# Substitutions in a minibinder against an Acetobacteraceae monooxygenase

The starting design is an 88-residue minibinder that lays two helices against a helical surface of an antibiotic biosynthesis monooxygenase from Acetobacteraceae. All structures and binding outcomes here are predictions, with no measurements behind them.

Target sequence: MSDLSTNILTIIAEIYIRPEHKDAILGAVAACVIASRLEPSNISYDCKRDQNDPKHLVFIEQWESLDALLIHEQTAHFLAMKETFTAGLERPLTVTLLEPCPRMA

Starting design: SDEGLSPEEKEDKRYAIMGLNLLLTLQASLLLKVVNGEIPLSKEEKKASIRTILGDIDLIKMVMRKQLGVTVNGYEVIKKRAEAVLAQ

Computed backbone of the complex, before any changes:
């Protein structure tokens, strides 16, 4: 059965941290995680570390809509975190927008 | 309090406190620049920016107090100046 929850936007975002920027990035990430969970249209917001590569962090996010994501991307906590990525990532940030898999939904 | 937190959860809390303090400092610095007229804004844009930044500061302080058990006492002088601009 489909309901409004099937319009949920799921996002995987990945970063690879330069070691010399670790503390600045982890601080900004922690602040962004906590603040993002308080946004009215955030369903969930987690950042997890790759078990095989401690520099590799993966954001797993669910938002009620694309508009919710666009609002999130203008928040002080997101912009402050994004600023730390400019010099602190060894690779460009990657973002994957996901939808339900039709035969697995 | 840290009661019942794993070592990893305690480390995450320390990073969150550090990151939220930095974010608070950045927002306060931006507020000062706006209040002092260092950013070319119309009167209406200045007020809108001040309202947004004050809201951000209040949210950050509330998160730190309620979720992390940290009370931030500060930035009251710049907040009072900013509120005076809003009252004009």

Binder helix 1 supplies most of the interface. Its Y15 hydrogen-bonds to target D23 and lies against L26 and G27, while its M18 also meets D23. Further along, binder A16, L20, L23 and Q27 cover an alanine-rich surface formed by target A30, A31, A76 and H77. From helix 2, binder V63 reaches target I34 and L38. Each variant is compared with the baseline, the best design up to that point.

## 1. L23->V

Binder L23, in helix 1, rests against target A76 and H77. Shortening it to valine is predicted to improve binding, and V23 enters the baseline. Valine keeps both contacts, which suggests that a compact hydrophobic side chain fits this spot more comfortably.

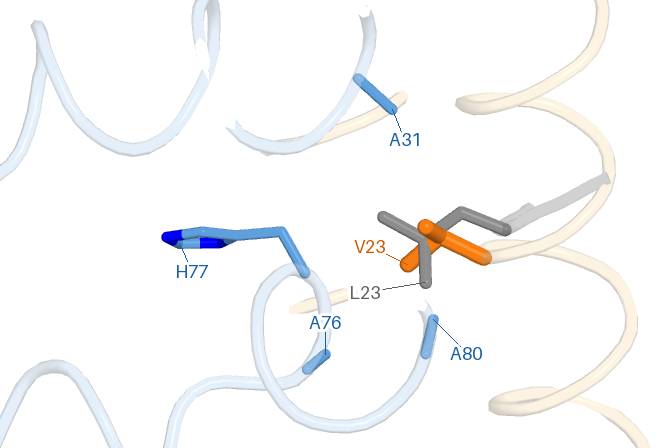
L23->V beside target A31, A76, H77 and A80, with the old side chain in gray, the new one in orange and target residues in blue. These views use one predicted model apiece and draw its polar contacts as dashes; the text goes by what most predictions agree on, which may be fewer bonds.

## 2. Q67->Y

Tyrosine replaces binder Q67, a helix 2 residue that grazes target I34 and L38. The variant is a poorer predicted binder and is set aside. It cannot be placed reliably on the target, so a poor fit of the bulky ring is only a possibility.

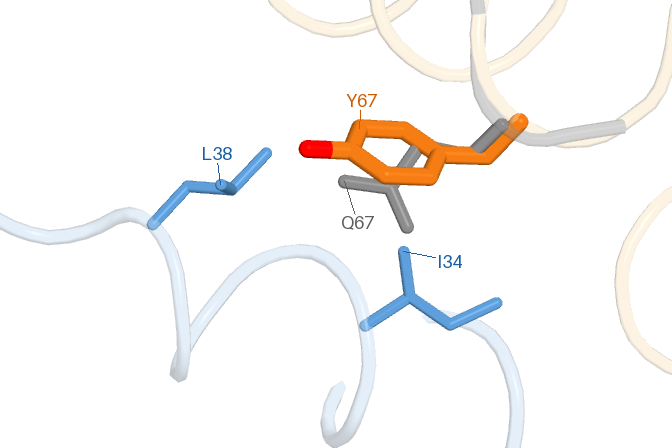
Q67->Y with target I34 and L38.

## 3. Y15->E

Binder Y15 in helix 1, which hydrogen-bonds to target D23 and covers L26 and G27, becomes glutamate. This is computed to be strongly unfavorable, and Y15 stays. No dependable bound arrangement emerges. Glutamate removes the aromatic surface and would put a negative charge near the acidic D23, and either could contribute.

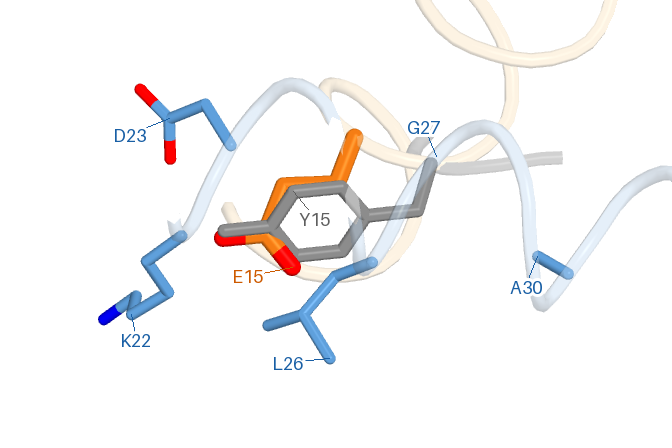
Y15->E with target K22, D23, L26, G27 and A30.

## 4. Q67->M

Binder Q67, in light contact with target I34 and L38, is changed to methionine. The substitution is predicted to impair binding severely and is dropped. The modelled complex is too uncertain to explain why, although with the tyrosine result it suggests that hydrophobic neighbors alone do not justify replacing this polar amide.

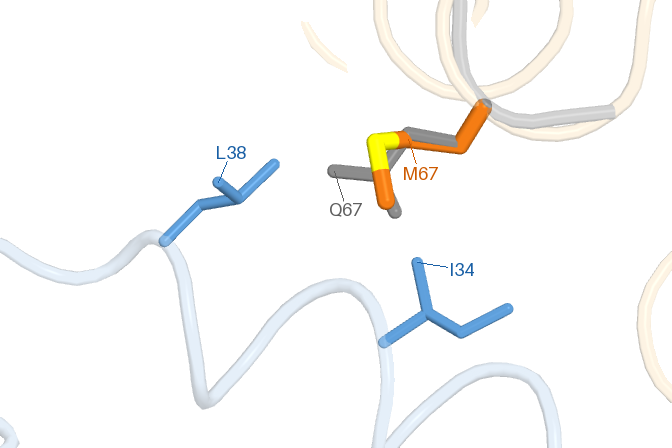
Q67->M laid onto the baseline pose, near target I34 and L38.

## 5. D56->Y

In helix 2, binder D56 sits against target A76. Tyrosine at this position gives a much poorer predicted binder, so aspartate remains. The new contacts cannot be assigned with confidence. A large ring may not fit where the short aspartate approaches the target.

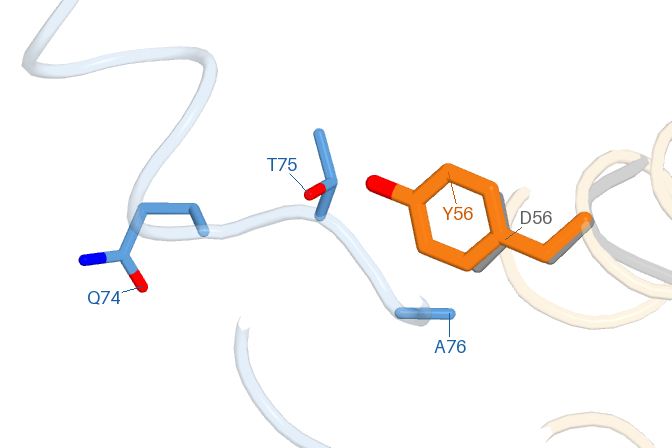
D56->Y overlaid on the baseline pose, with target Q74, T75 and A76.

## 6. Y15->I

Isoleucine takes the place of binder Y15 opposite target D23, L26 and G27. The change is computed to be highly unfavorable and is not kept. The variant has no well-defined position on the target. Isoleucine adds no charge, so the likely cost is the loss of the flat ring and its hydrogen-bonding hydroxyl.

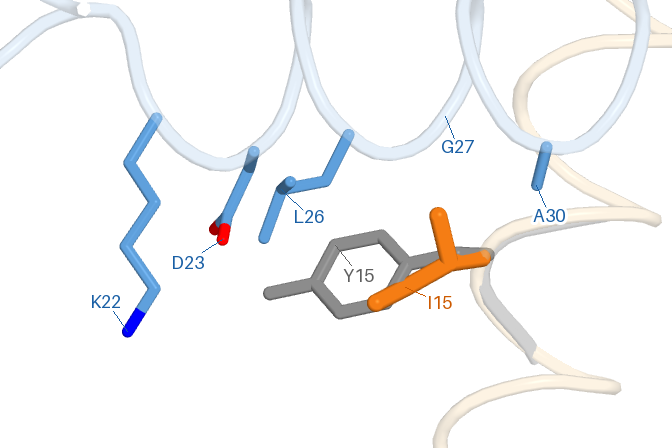
Y15->I superimposed on the baseline pose, near target D23, L26 and G27.

## 7. Y15->M

Binder Y15, the hydrogen-bond partner of target D23, is exchanged for methionine. This is predicted to impair binding greatly, and the baseline keeps tyrosine. The bound geometry is again uncertain. A flexible hydrophobic chain apparently cannot stand in for a ring over target G27, where the lack of a side chain leaves a flat patch of backbone.

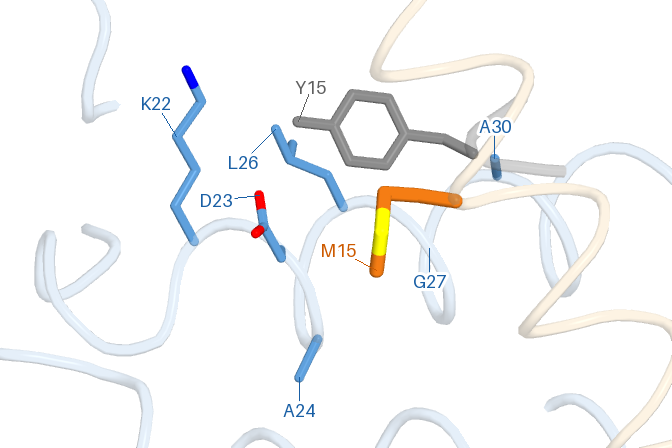
Y15->M with target K22, D23, A24, L26, G27 and A30.

## 8. S6->T

Binder S6 lies in a loop and makes no consistent contact with the target. Threonine leaves predicted binding essentially unchanged and is not adopted. It too stays clear of the interface, so its extra methyl group probably has nothing to engage.

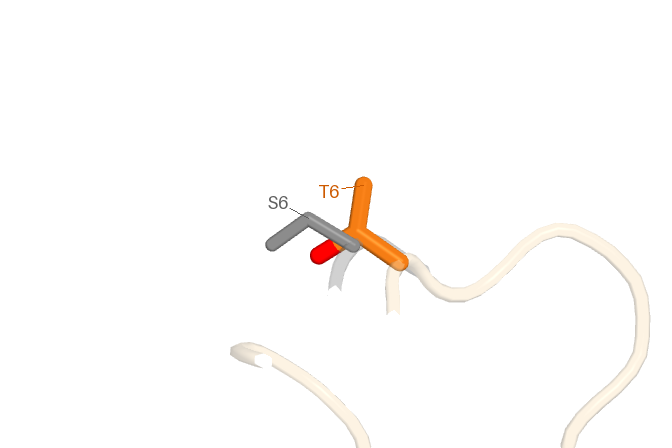
S6->T, with no target residue close enough to be drawn.

## 9. V63->I

In the current baseline, binder V63 in helix 2 only brushes target I34 and L38. Extending it to isoleucine yields a much better predicted binder, which becomes the baseline. I63 settles against target A35 and L38. The added carbon plausibly closes a gap, turning a glancing approach into close hydrophobic contact.

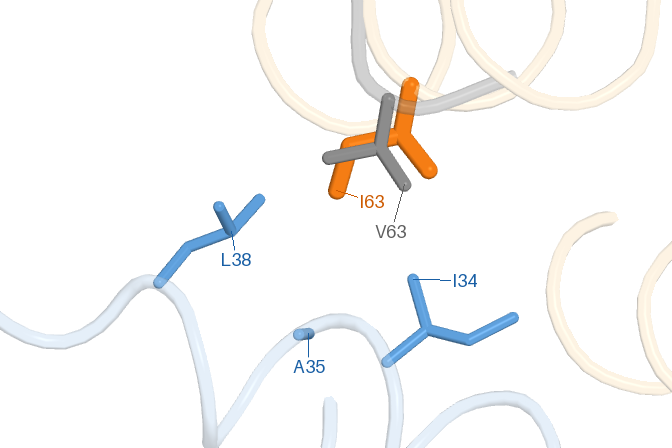
V63->I with target I34, A35 and L38.

## 10. D56->P

Proline replaces binder D56, the helix 2 neighbor of target A76. The substitution is computed to be very unfavorable and is discarded. No trustworthy placement results. Proline lacks the backbone NH used in helical hydrogen bonding and may distort helix 2. Since tyrosine also fares badly, loss of the aspartate itself may matter too.

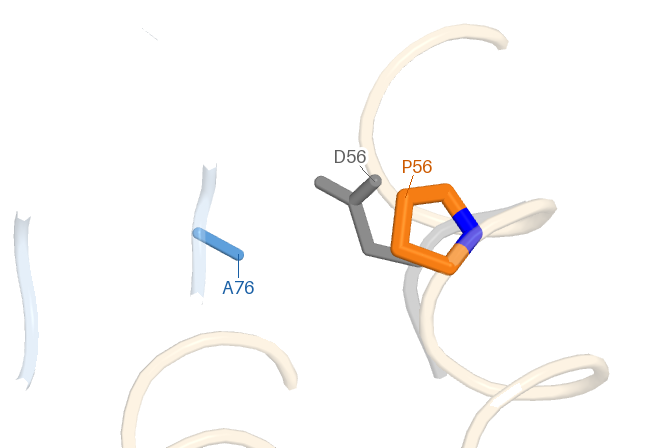
D56->P laid onto the baseline pose, beside target A76.

## 11. L26->M

The binder's own L26, in helix 1, touches target A80 and is changed to methionine. Predicted binding is about the same, so leucine is retained. M26 reaches target A76 as well as A80, but the cost of ordering a more flexible chain may offset the added contact.

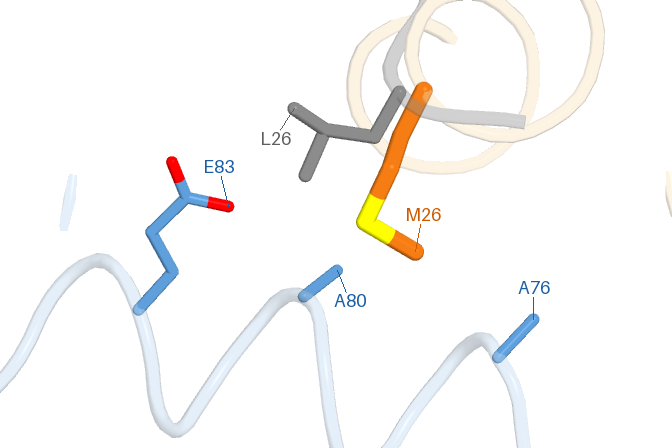
Binder L26->M with target A76, A80 and E83.

## 12. Y15->F

Substituting phenylalanine for binder Y15 removes the hydroxyl that bonds to target D23. The change is predicted to impair binding, and tyrosine stays. F15 still lies against target D23, L26 and G27, but the hydrogen bond is gone. The penalty is milder than with the nonaromatic replacements, suggesting that both ring and hydroxyl contribute.

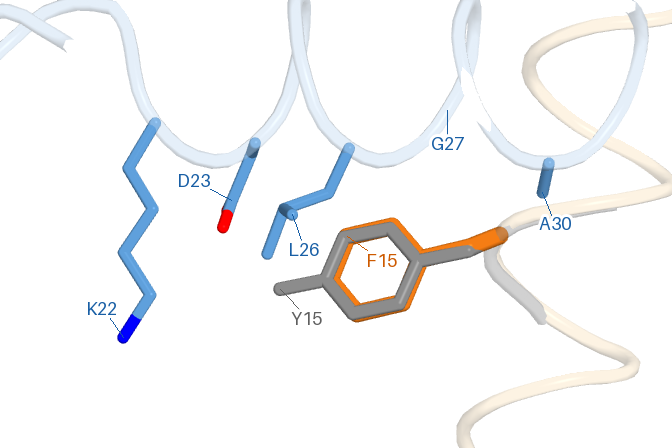
Y15->F with target K22, D23, L26, G27 and A30.

## 13. Q27->F

Binder Q27, which meets target A76 from helix 1, becomes phenylalanine. The result is a far poorer predicted binder and is not carried forward. F27 still contacts A76, so the contacts do not explain the loss. A rigid nonpolar ring may suit this position less well than a flexible amide.

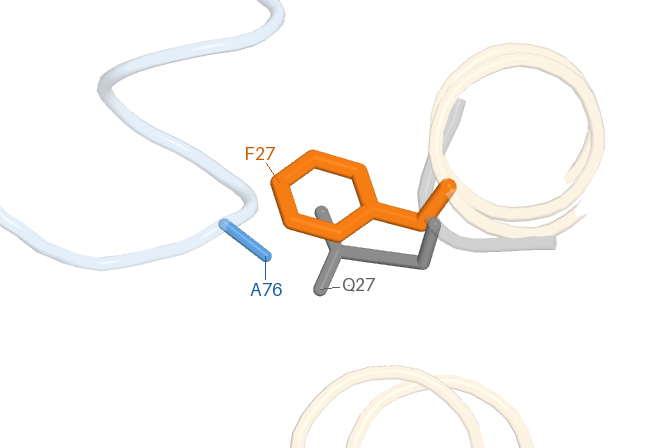
Q27->F beside target A76.

## 14. L20->P

Binder L20 leans on target A31 from within helix 1. Proline here is predicted to impair binding sharply, leaving the baseline as it is. The variant has no reliable docked arrangement. Proline probably disrupts the helix that presents most of the interface, while also giving up the reach of leucine.

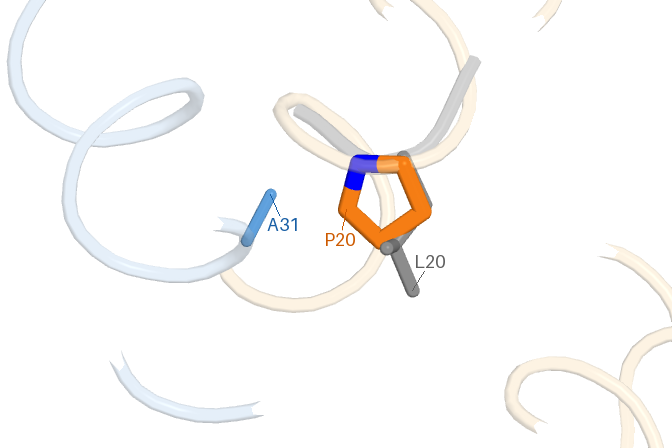
L20->P overlaid on the baseline pose, with target A31.

## 15. L20->F

The same binder leucine, in contact with target A31, is replaced by phenylalanine. This is computed to be favorable, and F20 joins V23 and I63 in the baseline. The ring keeps A31 and extends to target I34 and A35, while binder Q67 gains a contact with I34. The small alanines likely leave room for a broad hydrophobic side chain.

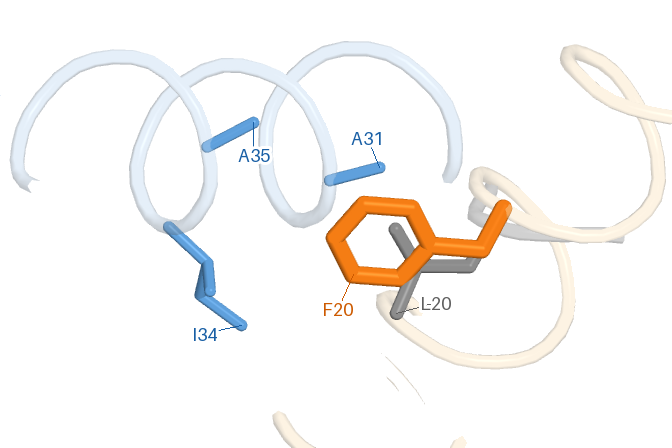
L20->F with target A31, I34 and A35.

## 16. A16->V

Valine is substituted for binder A16, which faces target A30 from helix 1. The variant is a poorer predicted binder, so alanine is kept. V16 touches both A30 and I34, but binder Q67 loses its contact with I34. The branched side chain may hold the helices slightly apart, and valine is also a weaker helix former than alanine.

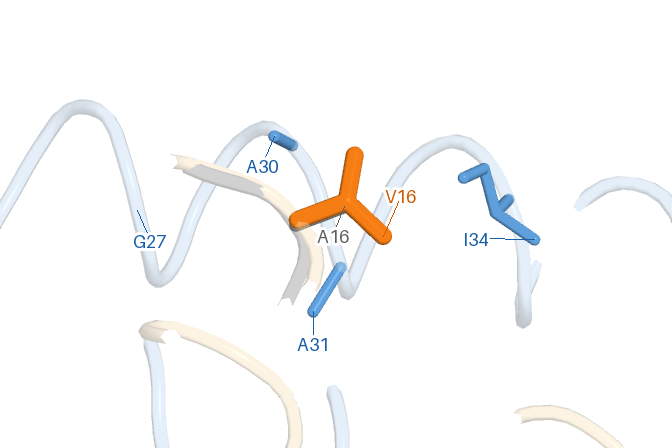
A16->V with target G27, A30, A31 and I34.

## 17. T71->D

Binder T71, a loop residue without a persistent target contact, becomes aspartate. The substitution is computed to be roughly neutral, and threonine remains. D71 likewise forms no lasting contact, so the new charge is probably too remote to matter.

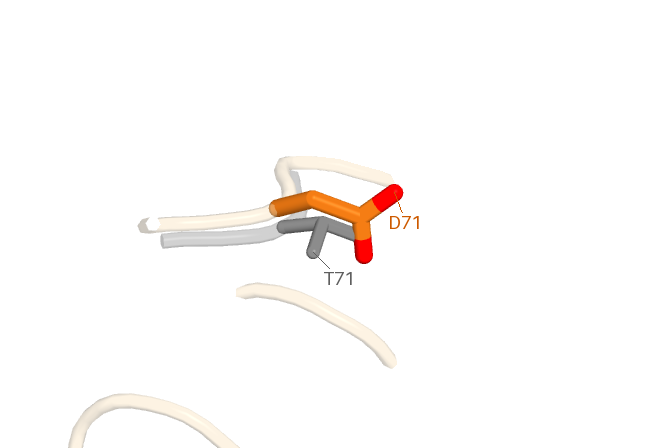
T71->D, with no target residue near enough to be shown.

## The final design and what the target favors

The best design carries L23->V, V63->I and L20->F. It is a much better predicted binder than the starting design, and its interface is modelled with confidence.

Final design: SDEGLSPEEKEDKRYAIMGFNLVLTLQASLLLKVVNGEIPLSKEEKKASIRTILGDIDLIKMIMRKQLGVTVNGYEVIKKRAEAVLAQ

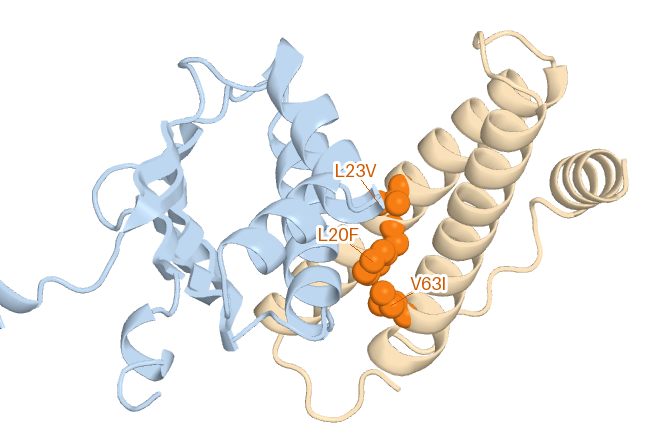
The final complex, with the target in pale blue, the binder in pale orange and side chains that differ from the start as orange spheres.

The predictions favor hydrophobic side chains sized to each part of this alanine-rich surface. Larger residues suit binder position 20, where phenylalanine spans target A31, I34 and A35, and position 63, where isoleucine meets target A35 and L38. Smaller ones suit position 23, with valine against target A76, H77 and A80, and position 16, with alanine against target A30. Binder position 26 accepts leucine or methionine near target A80.

At binder position 15, the predictions prefer tyrosine, with its ring over target L26 and G27 and its hydroxyl available to D23. They also favor keeping the polar binder residues Q27 and D56 beside target A76, and Q67 beside I34 and L38, while the loop substitutions tried make little difference. For predicted binding, the changes to avoid are a nonaromatic residue at 15, added bulk at 16, large hydrophobic replacements at 27, 56 or 67, and proline within either interface helix.